# Design review: an antibody Fv against a plasmid stabilization system protein

The target is a plasmid stabilization system protein from Pseudomonadota, or possibly one domain of it.

Target sequence (residues written without a prefix): MSRVRFTSSAEADLLELWLTIAEENLVAADELLDTIQSTVSLLDSQPEMGRARPELADRLRSIPTRTPYIIFYLPDAGGLLVVRVLHHARDIDAEYFS

Starting Fv (heavy chain H: and light chain L:, each numbered sequentially): VH: EVKLEESGGGLVQPGGSMKLSCAASGFPFDILSMDWVRQSPEKGLEWVAEILTESKNYAIHYAESVKGRFTVSRDDSKSSVYLQMNSLRAEDTGIYYCSGRRPLYWGQGTLVTVSA VL: QVVLTQSPGIMSASPGEKVTITCSASSSVRSVYWFQQKPGTSPKLWIYSTSFLASGVPARFRGSGSGTSYSLTISRMEAEDAATYYCQQTYDYVATFGGGTKLEIK

The predicted pose of the binder on its target:
């Protein structure tokens, strides 16, 4: 049983990134999501492995994936809360985590 | 906001012909593959045809049930996709939707009734 | 080519019940999409790429599966979840839908 949860913003991020890639290649879009899911699964077993990001939000952590996207998350009571999935080229600041 | 609007449906006799149109707005139409999907109470949702983008040479695919009778086309300058339906049968009756990005954007549908 | 078989065709559930709807493929597929449709409206994308919730979909929904066996699960049925659910696969440029599952509230 997975204790990984996604905020509305993280769900919207995932749909947006999938749509961007699926316009060019549906299979590649699904493969990108598979890669992100693999990173989330690894992170679920070791929620402290990401980098602490206190400059962005309290208790926030981030971990890169093998894709251009970075997972931002909070360790949650008994689990993991994914709060954003953002392209690494973005100018990421604390407003993304309000 | 992405909007897809189908038109051209109505009543037609078996063996007749009808042309459906779908006008799109709110996005660069030329980068989206477009599909036709129909729905009937007996069969539920049924994919009909797709037409890909210019970068994919406007490749076209049809469901077996409509091959040889239906022709899909698109006009990127008018942000429109079309379905020419010939040799219509009672089983072609249903609501016809156009859809962009295969699973995401749907119009509200246009009703086609094939009845004597 | 690929036939998707949904089960059950119709079911009822009481508020708070766990609901599972299945989608079996005649041959292995890469992923499945789920659509929700209420009477008088167009289908809405509900779950994409097997397990990812579309924007605005309540967290009580879950998609899972691989190969030939896929499911949509509602952890606790709510009245607003009454609808018809369709699975779809789109591999190799050919799309096919399951026959649908009509989910009713008791």
């Amino acid at each position: 049983m997975s204790r990984v949860r996604f905020t509305s913003s993280a769900e919207a991020d995932l749909l947006e990134l999938w749509l961007t890639i699926a316009e060019e290649n549906l299979v590649a879009a699904d493969e990108l999501l598979d890669t992100i899911q693999s990173t989330v699964s690894l992170l679920d077993s070791q929620p402290e492995m990401g980098r602490a990001r206190p400059e962005l939000a309290d208790r926030l952590r981030s971990i890169p994936t093998r894709t251009p996207y970075i997972i931002f998350y909070l360790p949650d009571a008994g689990g993991l809360l994914v709060v954003r999935v953002l392209h690494h080229a973005r100018d990421i600041d604390a407003e993304y985590f309000s | 906001e992405v909007k897809l609007e189908e038109s051209g449906g109505g009543l037609v006799q078996p063996g007749g012909s009808m042309k459906l149109s779908c006008a799109a707005s709110g996005f660069p139409f030329d980068i989206l593959s477009m599909d036709w999907v129909r729905q009937s109470p007996e069969k539920g949702l049924e994919w009909v045809a797709e037409i890909l983008t210019e970068s994919k040479n406007y490749a076209i695919h049809y469901a077996e049930s409509v091959k040889g009778r239906f022709t899909v086309s698109r006009d990127d300058s008018k942000s429109s996709v079309y379905l020419q339906m010939n040799s219509l049968r009672a089983e072609d009756t249903g609501i016809y939707y156009c859809s962009g990005r295969r699973p995401l954007y749907w119009g509200q549908g246009t009703l086609v009734t094939v009845s004597a | 080519q690929v036939v998707l078989t949904q089960s059950p065709g119709i079911m009822s559930a009481s508020p708070g019940e766990k609901v599972t709807i299945t989608c079996s493929a005649s041959s292995s597929v890469r992923s499945v999409y789920w659509f929700q449709q209420k009477p008088g409206t167009s289908p809405k994308l509900w779950i994409y790429s097997t397990s990812f919730l579309a924007s605005g979909v309540p967290a009580r929904f879950r998609g899972s599966g691989s190969g030939t066996s896929y499911s949509l699960t509602i952890s606790r049925m709510e009245a607003e979840d009454a609808a018809t659910y369709y699975c779809q696969q789109t591999y190799d440029y050919v799309a096919t839908f399951g026959g649908g599952t009509k989910l009713e509230i008791k």

All structures and binding outcomes here are computer predictions, not laboratory measurements.

## CDR-L3 near L26

The first mutant is L:T90->L + L:Y91->R, at neighbouring positions in CDR-L3. L:T90 only grazes L26, and L:Y91 has no consistent contact with the target.

Binding after these changes is predicted to be about the same, so the starting Fv remains the working design. L:L90 now rests against L26, while L:R91 finds no lasting partner. Leucine against leucine is a reasonable hydrophobic match, but the pair of changes brings no net benefit.

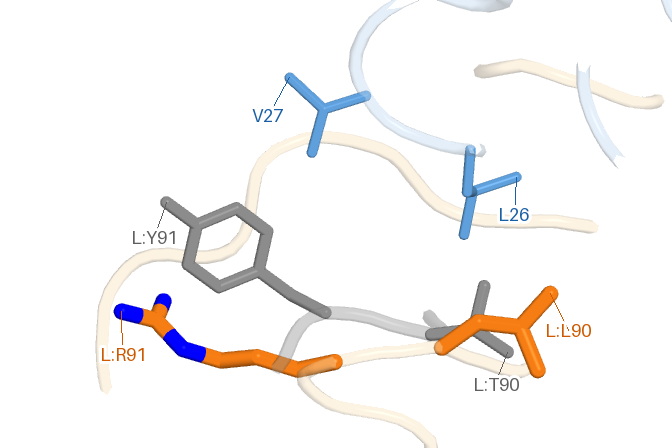
L:T90->L + L:Y91->R beside L26 and V27, with old side chains in gray, new ones in orange and target residues in blue. Throughout, dashed lines are the polar contacts of just the one model drawn; the text goes by what most predictions agree on, which may be fewer bonds.

## CDR-H3 near L19 and CDR-L2 at D30

H:R101->L + L:S49->G alters both chains. H:R101, in CDR-H3, brushes L19 and E23, and L:S49, in CDR-L2, hydrogen bonds to D30.

Against the target, this mutant is predicted to perform far worse than the working design. It cannot be placed on the target with confidence, so its contacts are unknown. It removes a positive charge near an acidic residue and a hydroxyl that binds a carboxylate, and either loss could contribute.

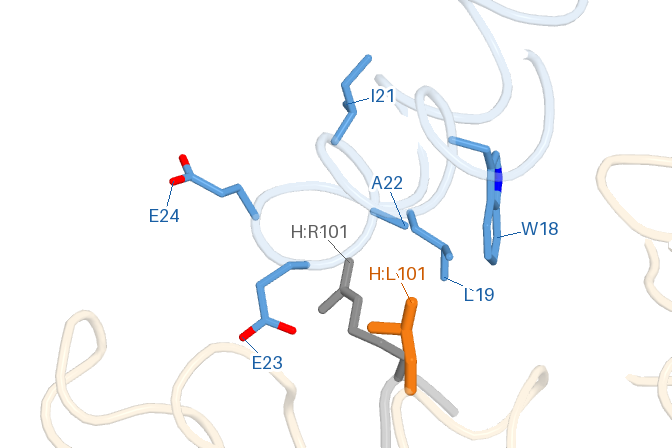
H:R101->L, shown with W18, L19, A22, E23 and neighbouring target residues.

H:R101->H changes only the arginine, with its faint contacts to L19 and E23.

Compared with the working design, its computed binding is worse, and no reliable binding geometry emerges. The arginine evidently matters more than its contacts suggest. Histidine is shorter and mostly uncharged, so reach, charge or both may be what is missing.

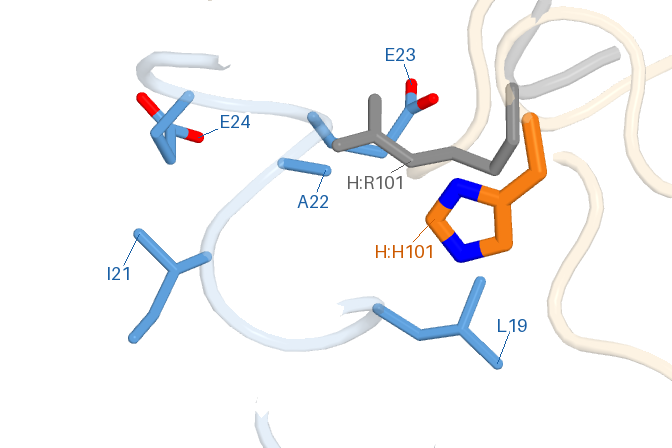
H:R101->H near L19, I21, A22, E23 and E24.

H:R101->V puts a small, branched, nonpolar side chain at the same spot on the fringe of L19 and E23.

Predicted binding is reduced, and the position of the Fv is again uncertain. Valine might seem a natural neighbour for L19, but like histidine it lacks the long cationic arm that probably suits this acidic stretch of the target.

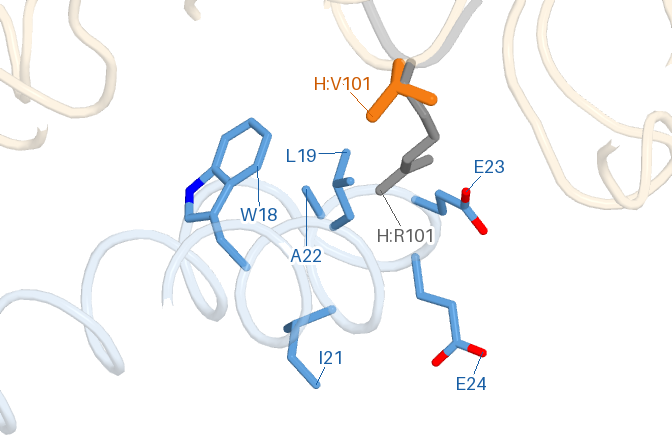
H:R101->V with nearby target residues, including W18, L19, E23 and E24.

H:R101->N + L:S49->T keeps both positions polar. Asparagine replaces the arginine that skims L19 and E23, and threonine adds a methyl group to the serine that bonds to D30.

This mutant is expected to perform far worse than the working design, and it yields no dependable contacts. The drop exceeds those from histidine or valine alone, which hints that L:S49 also matters. Neither change is tested separately, however, so the asparagine could be responsible. The starting Fv is still the working design.

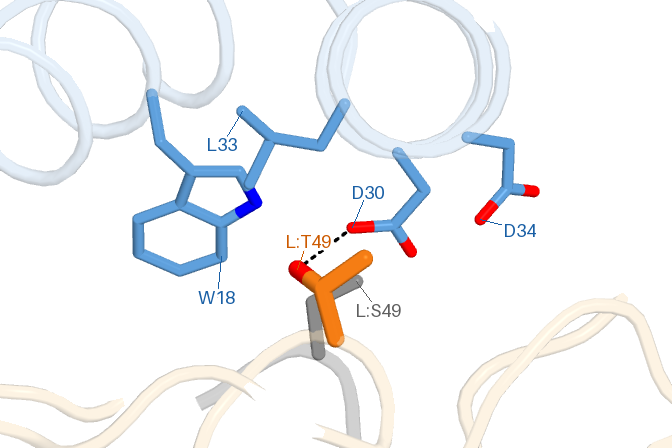
L:S49->T among W18, D30, L33 and D34.

## CDR-L2 and the surface around L14, L15 and L33

L:A54->T + L:Y93->G changes two peripheral residues. L:A54, in CDR-L2, lies just within reach of E11, and L:Y93, in CDR-L3, makes no regular contact.

Set against the working design, this mutant is predicted to bind better, and both changes are carried forward. L:T54 grazes L15, and L:G93 still has no stable contact. The new packing appears on the heavy chain, where H:K56 meets E24 and H:R102 meets W18 and A22. A small shift in how the Fv sits could explain this, but the local contacts do not, and neither change can be credited alone.

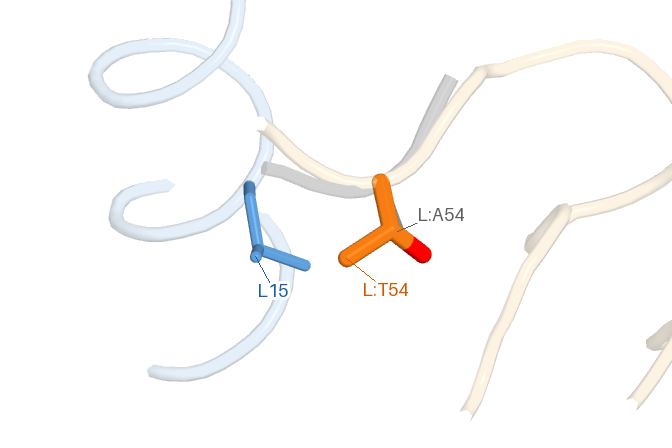
L:A54->T next to L15.

L:F52->S removes a CDR-L2 aromatic ring that lies against L14 and L33.

Modelled binding is reduced after this change. The serine loses L14 and only just reaches L33. Elsewhere, H:K56 exchanges its packing and backbone hydrogen bond with E24 for a salt bridge, and L:R30 loses a salt bridge to E31 while settling against D30. The likely cost is the uncovered pair of leucines, which a small polar side chain cannot bury as phenylalanine does.

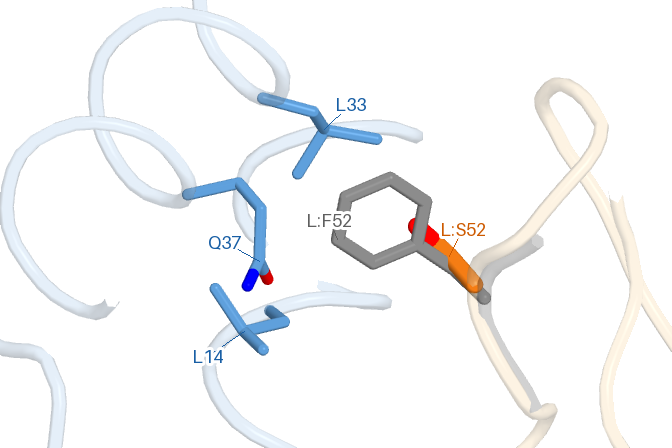
L:F52->S facing L14, L33 and Q37.

H:R101->Q + L:F52->I replaces the same ring over L14 and L33, together with the CDR-H3 arginine. In the current working design, H:R101 forms a salt bridge with E16, lies along L19 and hydrogen bonds to T20.

The mutant is predicted to perform far worse than the working design and has no trustworthy placement. Glutamine can form hydrogen bonds but not a salt bridge, which fits the idea that this position needs arginine's charge and length. The isoleucine's share of the loss cannot be separated out.

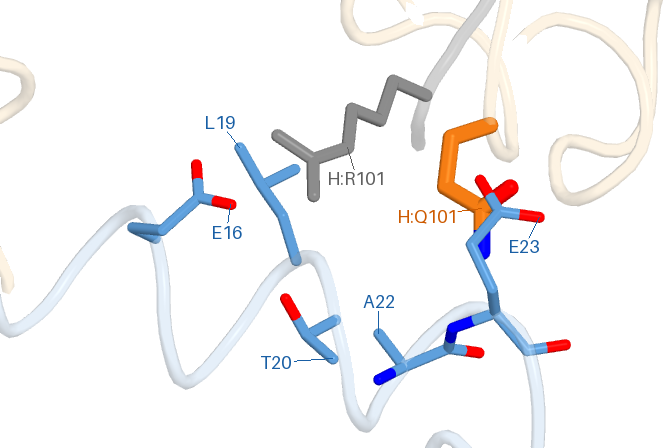
H:R101->Q laid onto the earlier design's pose, with E16, L19, T20, A22 and E23.

## The heavy-chain loops around E23

H:I31->T alters a CDR-H1 residue that has only glancing contact with E23.

Its computed binding is better than that of the working design, and the change is kept. H:T31 touches E23 just as lightly, while the packing of H:K56 on E24 and of H:R102 on A22 disappears. These contacts do not explain the gain. A smaller polar side chain may simply be more comfortable at an acidic edge.

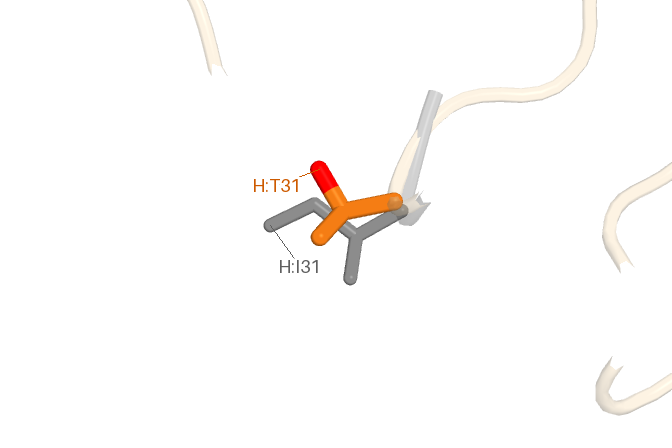
H:I31->T, with no target residue close enough to be drawn.

H:S33->A removes a hydroxyl from the same loop. H:S33 hydrogen bonds to E23 through both its backbone and its side chain.

Predicted binding is sharply reduced. The alanine keeps the backbone bond, but its methyl group cannot donate a hydrogen bond to the glutamate. The hydroxyl's bond therefore seems important, at least in the context of this working design.

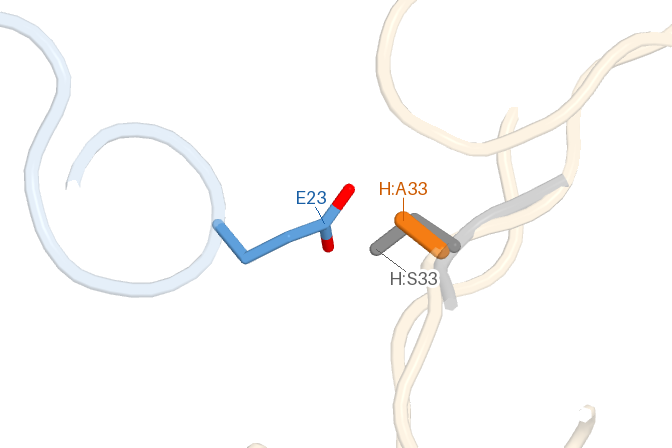
H:S33->A opposite E23.

H:T53->S + L:A95->P trims a CDR-H2 threonine that brushes E23 and puts proline at a CDR-L3 position with no sustained target contact.

Against the target, this mutant is expected to perform better, and it becomes the working design. Neither new residue makes a steady contact. Elsewhere, H:R101 gains a hydrogen bond to T20, H:P103 gains packing against W18, and L:Y91 comes to rest on D30. Proline may restrain CDR-L3 in a useful shape, or serine may ease crowding in CDR-H2, but their contributions cannot be told apart.

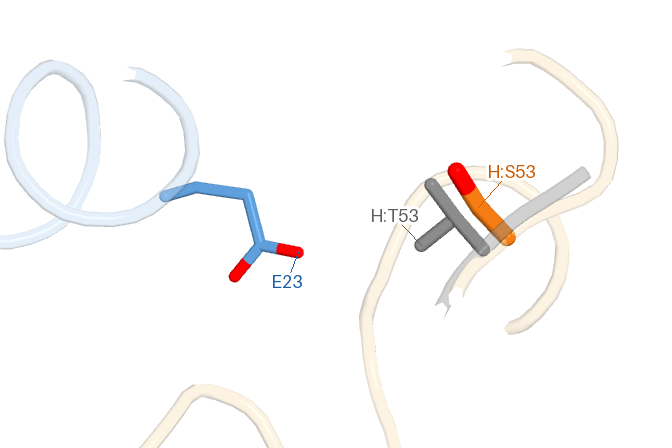
H:T53->S near E23.

## Both chains along the stretch from L15 to L26

H:L104->F enlarges a CDR-H3 leucine that sits against L19.

Compared with the working design, its predicted binding is worse. The phenylalanine reaches L15 as well as L19, and L:R30 picks up V27. However, H:L32 loses its packing on E23, and H:K56 loses its salt bridge to E24. The larger ring may tilt the heavy chain away from these glutamates, so that extra local packing comes at a greater cost elsewhere.

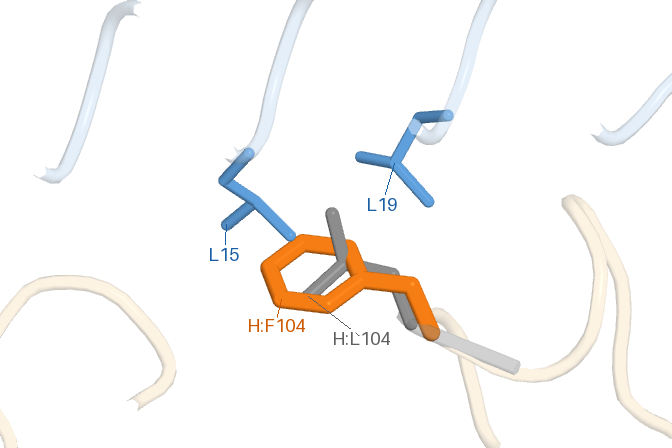
H:L104->F against L15 and L19.

H:S33->A + L:T90->A removes the serine hydroxyl that bonds to E23 and shortens the threonine at the edge of L26.

Binding after both changes is predicted to be essentially unchanged, and neither is adopted. H:A33 retains only the backbone bond to E23, and L:A90 still grazes L26. The contacts do not show why the earlier penalty for H:S33->A is absent. Either L:T90->A offsets it, or the changes adopted since then make the hydroxyl less necessary.

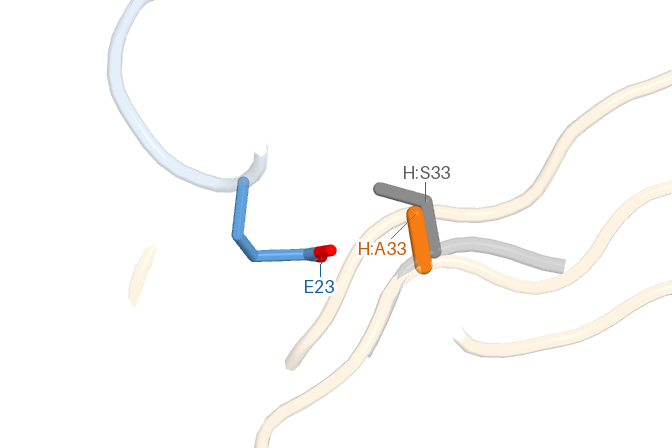
H:S33->A, from the mutant that also carries L:T90->A, beside E23.

L:T90->A alone tests the threonine's marginal contact with L26.

This mutant is modelled as performing on par with the working design, and the alanine touches L26 just as faintly. The threonine side chain appears to contribute little. The alanine also shows no benefit of its own that would simply cancel a loss at H:S33.

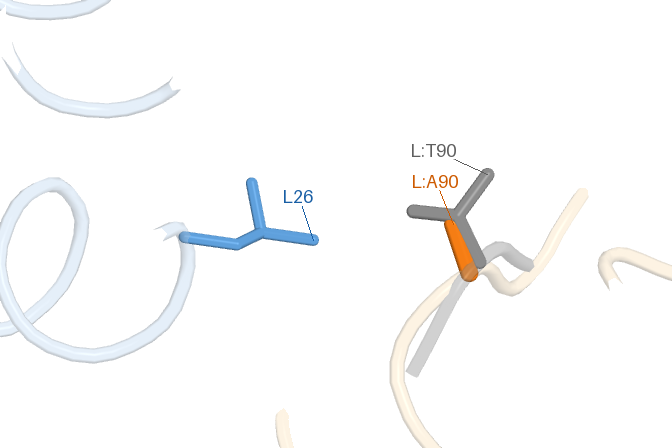
L:T90->A next to L26.

L:V32->I adds a carbon to a CDR-L1 residue that has no persistent contact with the target.

Its computed binding is equivalent to that of the working design, so the valine stays. The isoleucine does not engage the target either, and the Fv presumably absorbs the extra bulk without disturbing the interface.

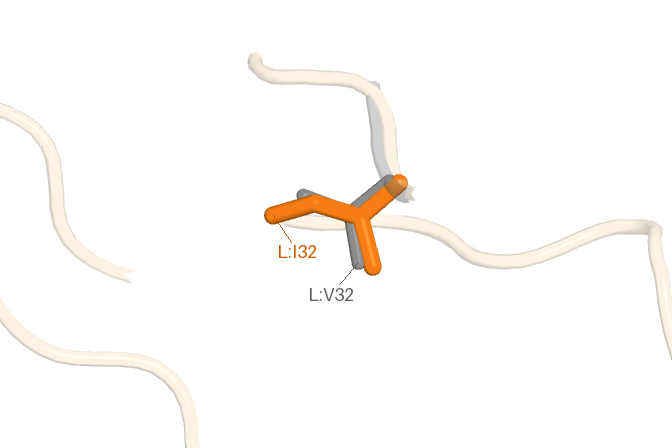
L:V32->I, with no target residue near enough to appear.

H:S33->A + H:L104->F combines changes to the serine bonded to E23 and the leucine resting on L19.

Predicted binding is greatly reduced. H:A33 keeps only its backbone bond, and H:F104 spans L15 and L19. H:R101 loses its hydrogen bond to T20, and L:S55 loses its packing on E11. The drop is larger than for H:L104->F alone, suggesting that the serine hydroxyl matters more when the interface is already strained.

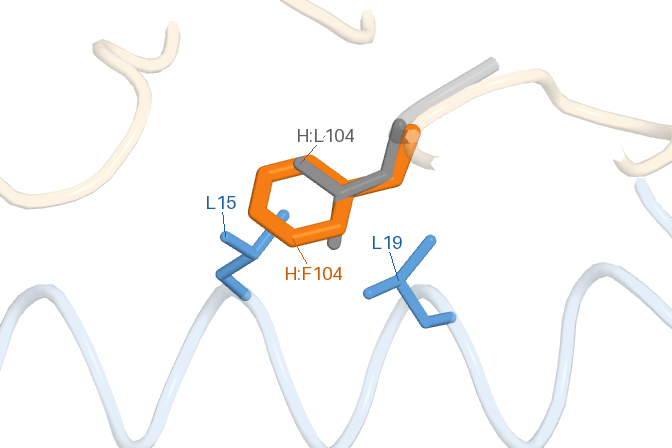
H:L104->F, from the mutant that also carries H:S33->A, with L15 and L19.

L:V32->I + L:T90->A joins two light-chain changes. The valine has no regular target partner, and the threonine skims L26.

The mutant is expected to perform about as well as the working design and is not carried forward. L:I32 remains unengaged, and L:A90 remains at the margin of L26. These individually neutral changes show no sign of cooperating.

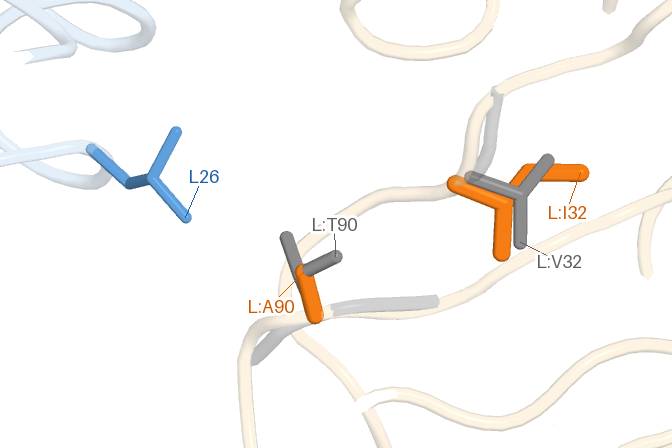
L:V32->I + L:T90->A, shown with L26.

H:S33->A + H:P103->R removes the hydroxyl that binds E23 and replaces a CDR-H3 proline lying against W18.

Weighed against the working design, its predicted binding is equivalent, and neither change is kept. H:A33 holds the backbone bond, while H:R103 finds no stable partner. H:R102 now packs against W18 and L26, and L:F52 reaches Q37. Meanwhile, the H:R101 bond to T20 is lost, as is the packing of H:L104 on L19 and of L:S55 on E11. The even result probably reflects a rearrangement whose gains and losses balance, with H:R102 taking over at W18.

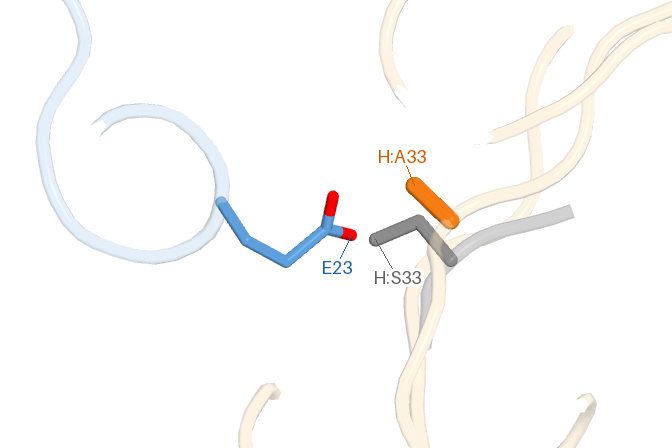
H:S33->A, from the mutant that also carries H:P103->R, facing E23.

## The whole interface

The best design overall carries H:I31->T + H:T53->S + L:A54->T + L:Y93->G + L:A95->P. It is predicted to bind far better than the starting Fv, and its interface is modelled with confidence.

Final sequence: VH: EVKLEESGGGLVQPGGSMKLSCAASGFPFDTLSMDWVRQSPEKGLEWVAEILSESKNYAIHYAESVKGRFTVSRDDSKSSVYLQMNSLRAEDTGIYYCSGRRPLYWGQGTLVTVSA VL: QVVLTQSPGIMSASPGEKVTITCSASSSVRSVYWFQQKPGTSPKLWIYSTSFLTSGVPARFRGSGSGTSYSLTISRMEAEDAATYYCQQTYDGVPTFGGGTKLEIK

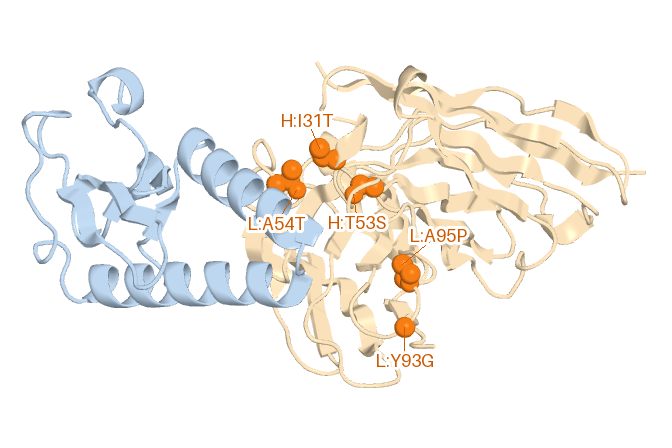
The whole final complex, with the target in pale blue, the binder in pale orange and side chains that differ from the start as orange spheres.

## What the target wants from a binder

The predictions favor a binder that covers the hydrophobic residues of this helical site and offers positive charges or hydrogen-bond donors to the acidic ones.

Light-chain aromatics provide much of the cover. L:F52 lies on L14 and L33, where serine is a poor substitute. The framework residue L:Y48 packs against L15, W18 and L33 and bonds to the L15 backbone, L:Y33 meets W18, and L:Y91 rests on L26 and D30. From the heavy chain, H:P103 meets W18 and H:L104 meets L19, where leucine is favored over the bulkier phenylalanine.

Among the polar contacts, the clearest preference is for arginine at H:R101, which engages E16, L19 and T20. Every mutant lacking it has weaker predicted binding and an uncertain placement. Serine is the safer choice at H:S33, opposite E23, because mutants with alanine there range from neutral to far worse. H:K56 pairs with E24, L:R30 pairs with D34, and L:S49 and L:Y91 hydrogen bond to D30. H:L32 adds packing on E23, as does L:S55 on E11 and A12. These supporting roles rest on the modelled structure, since none of those residues is changed alone.

The predicted gains come from positions with little or no direct contact, through small polar residues at the rim and, in paired changes, glycine or proline in CDR-L3. Not every peripheral change helps, as those at L:V32 and L:T90 make little difference. Overall, the predictions favor adjusting the surrounding loops while keeping the central contacts, and they argue against replacing H:R101, putting a small polar residue at L:F52 or adding an aromatic ring at H:L104.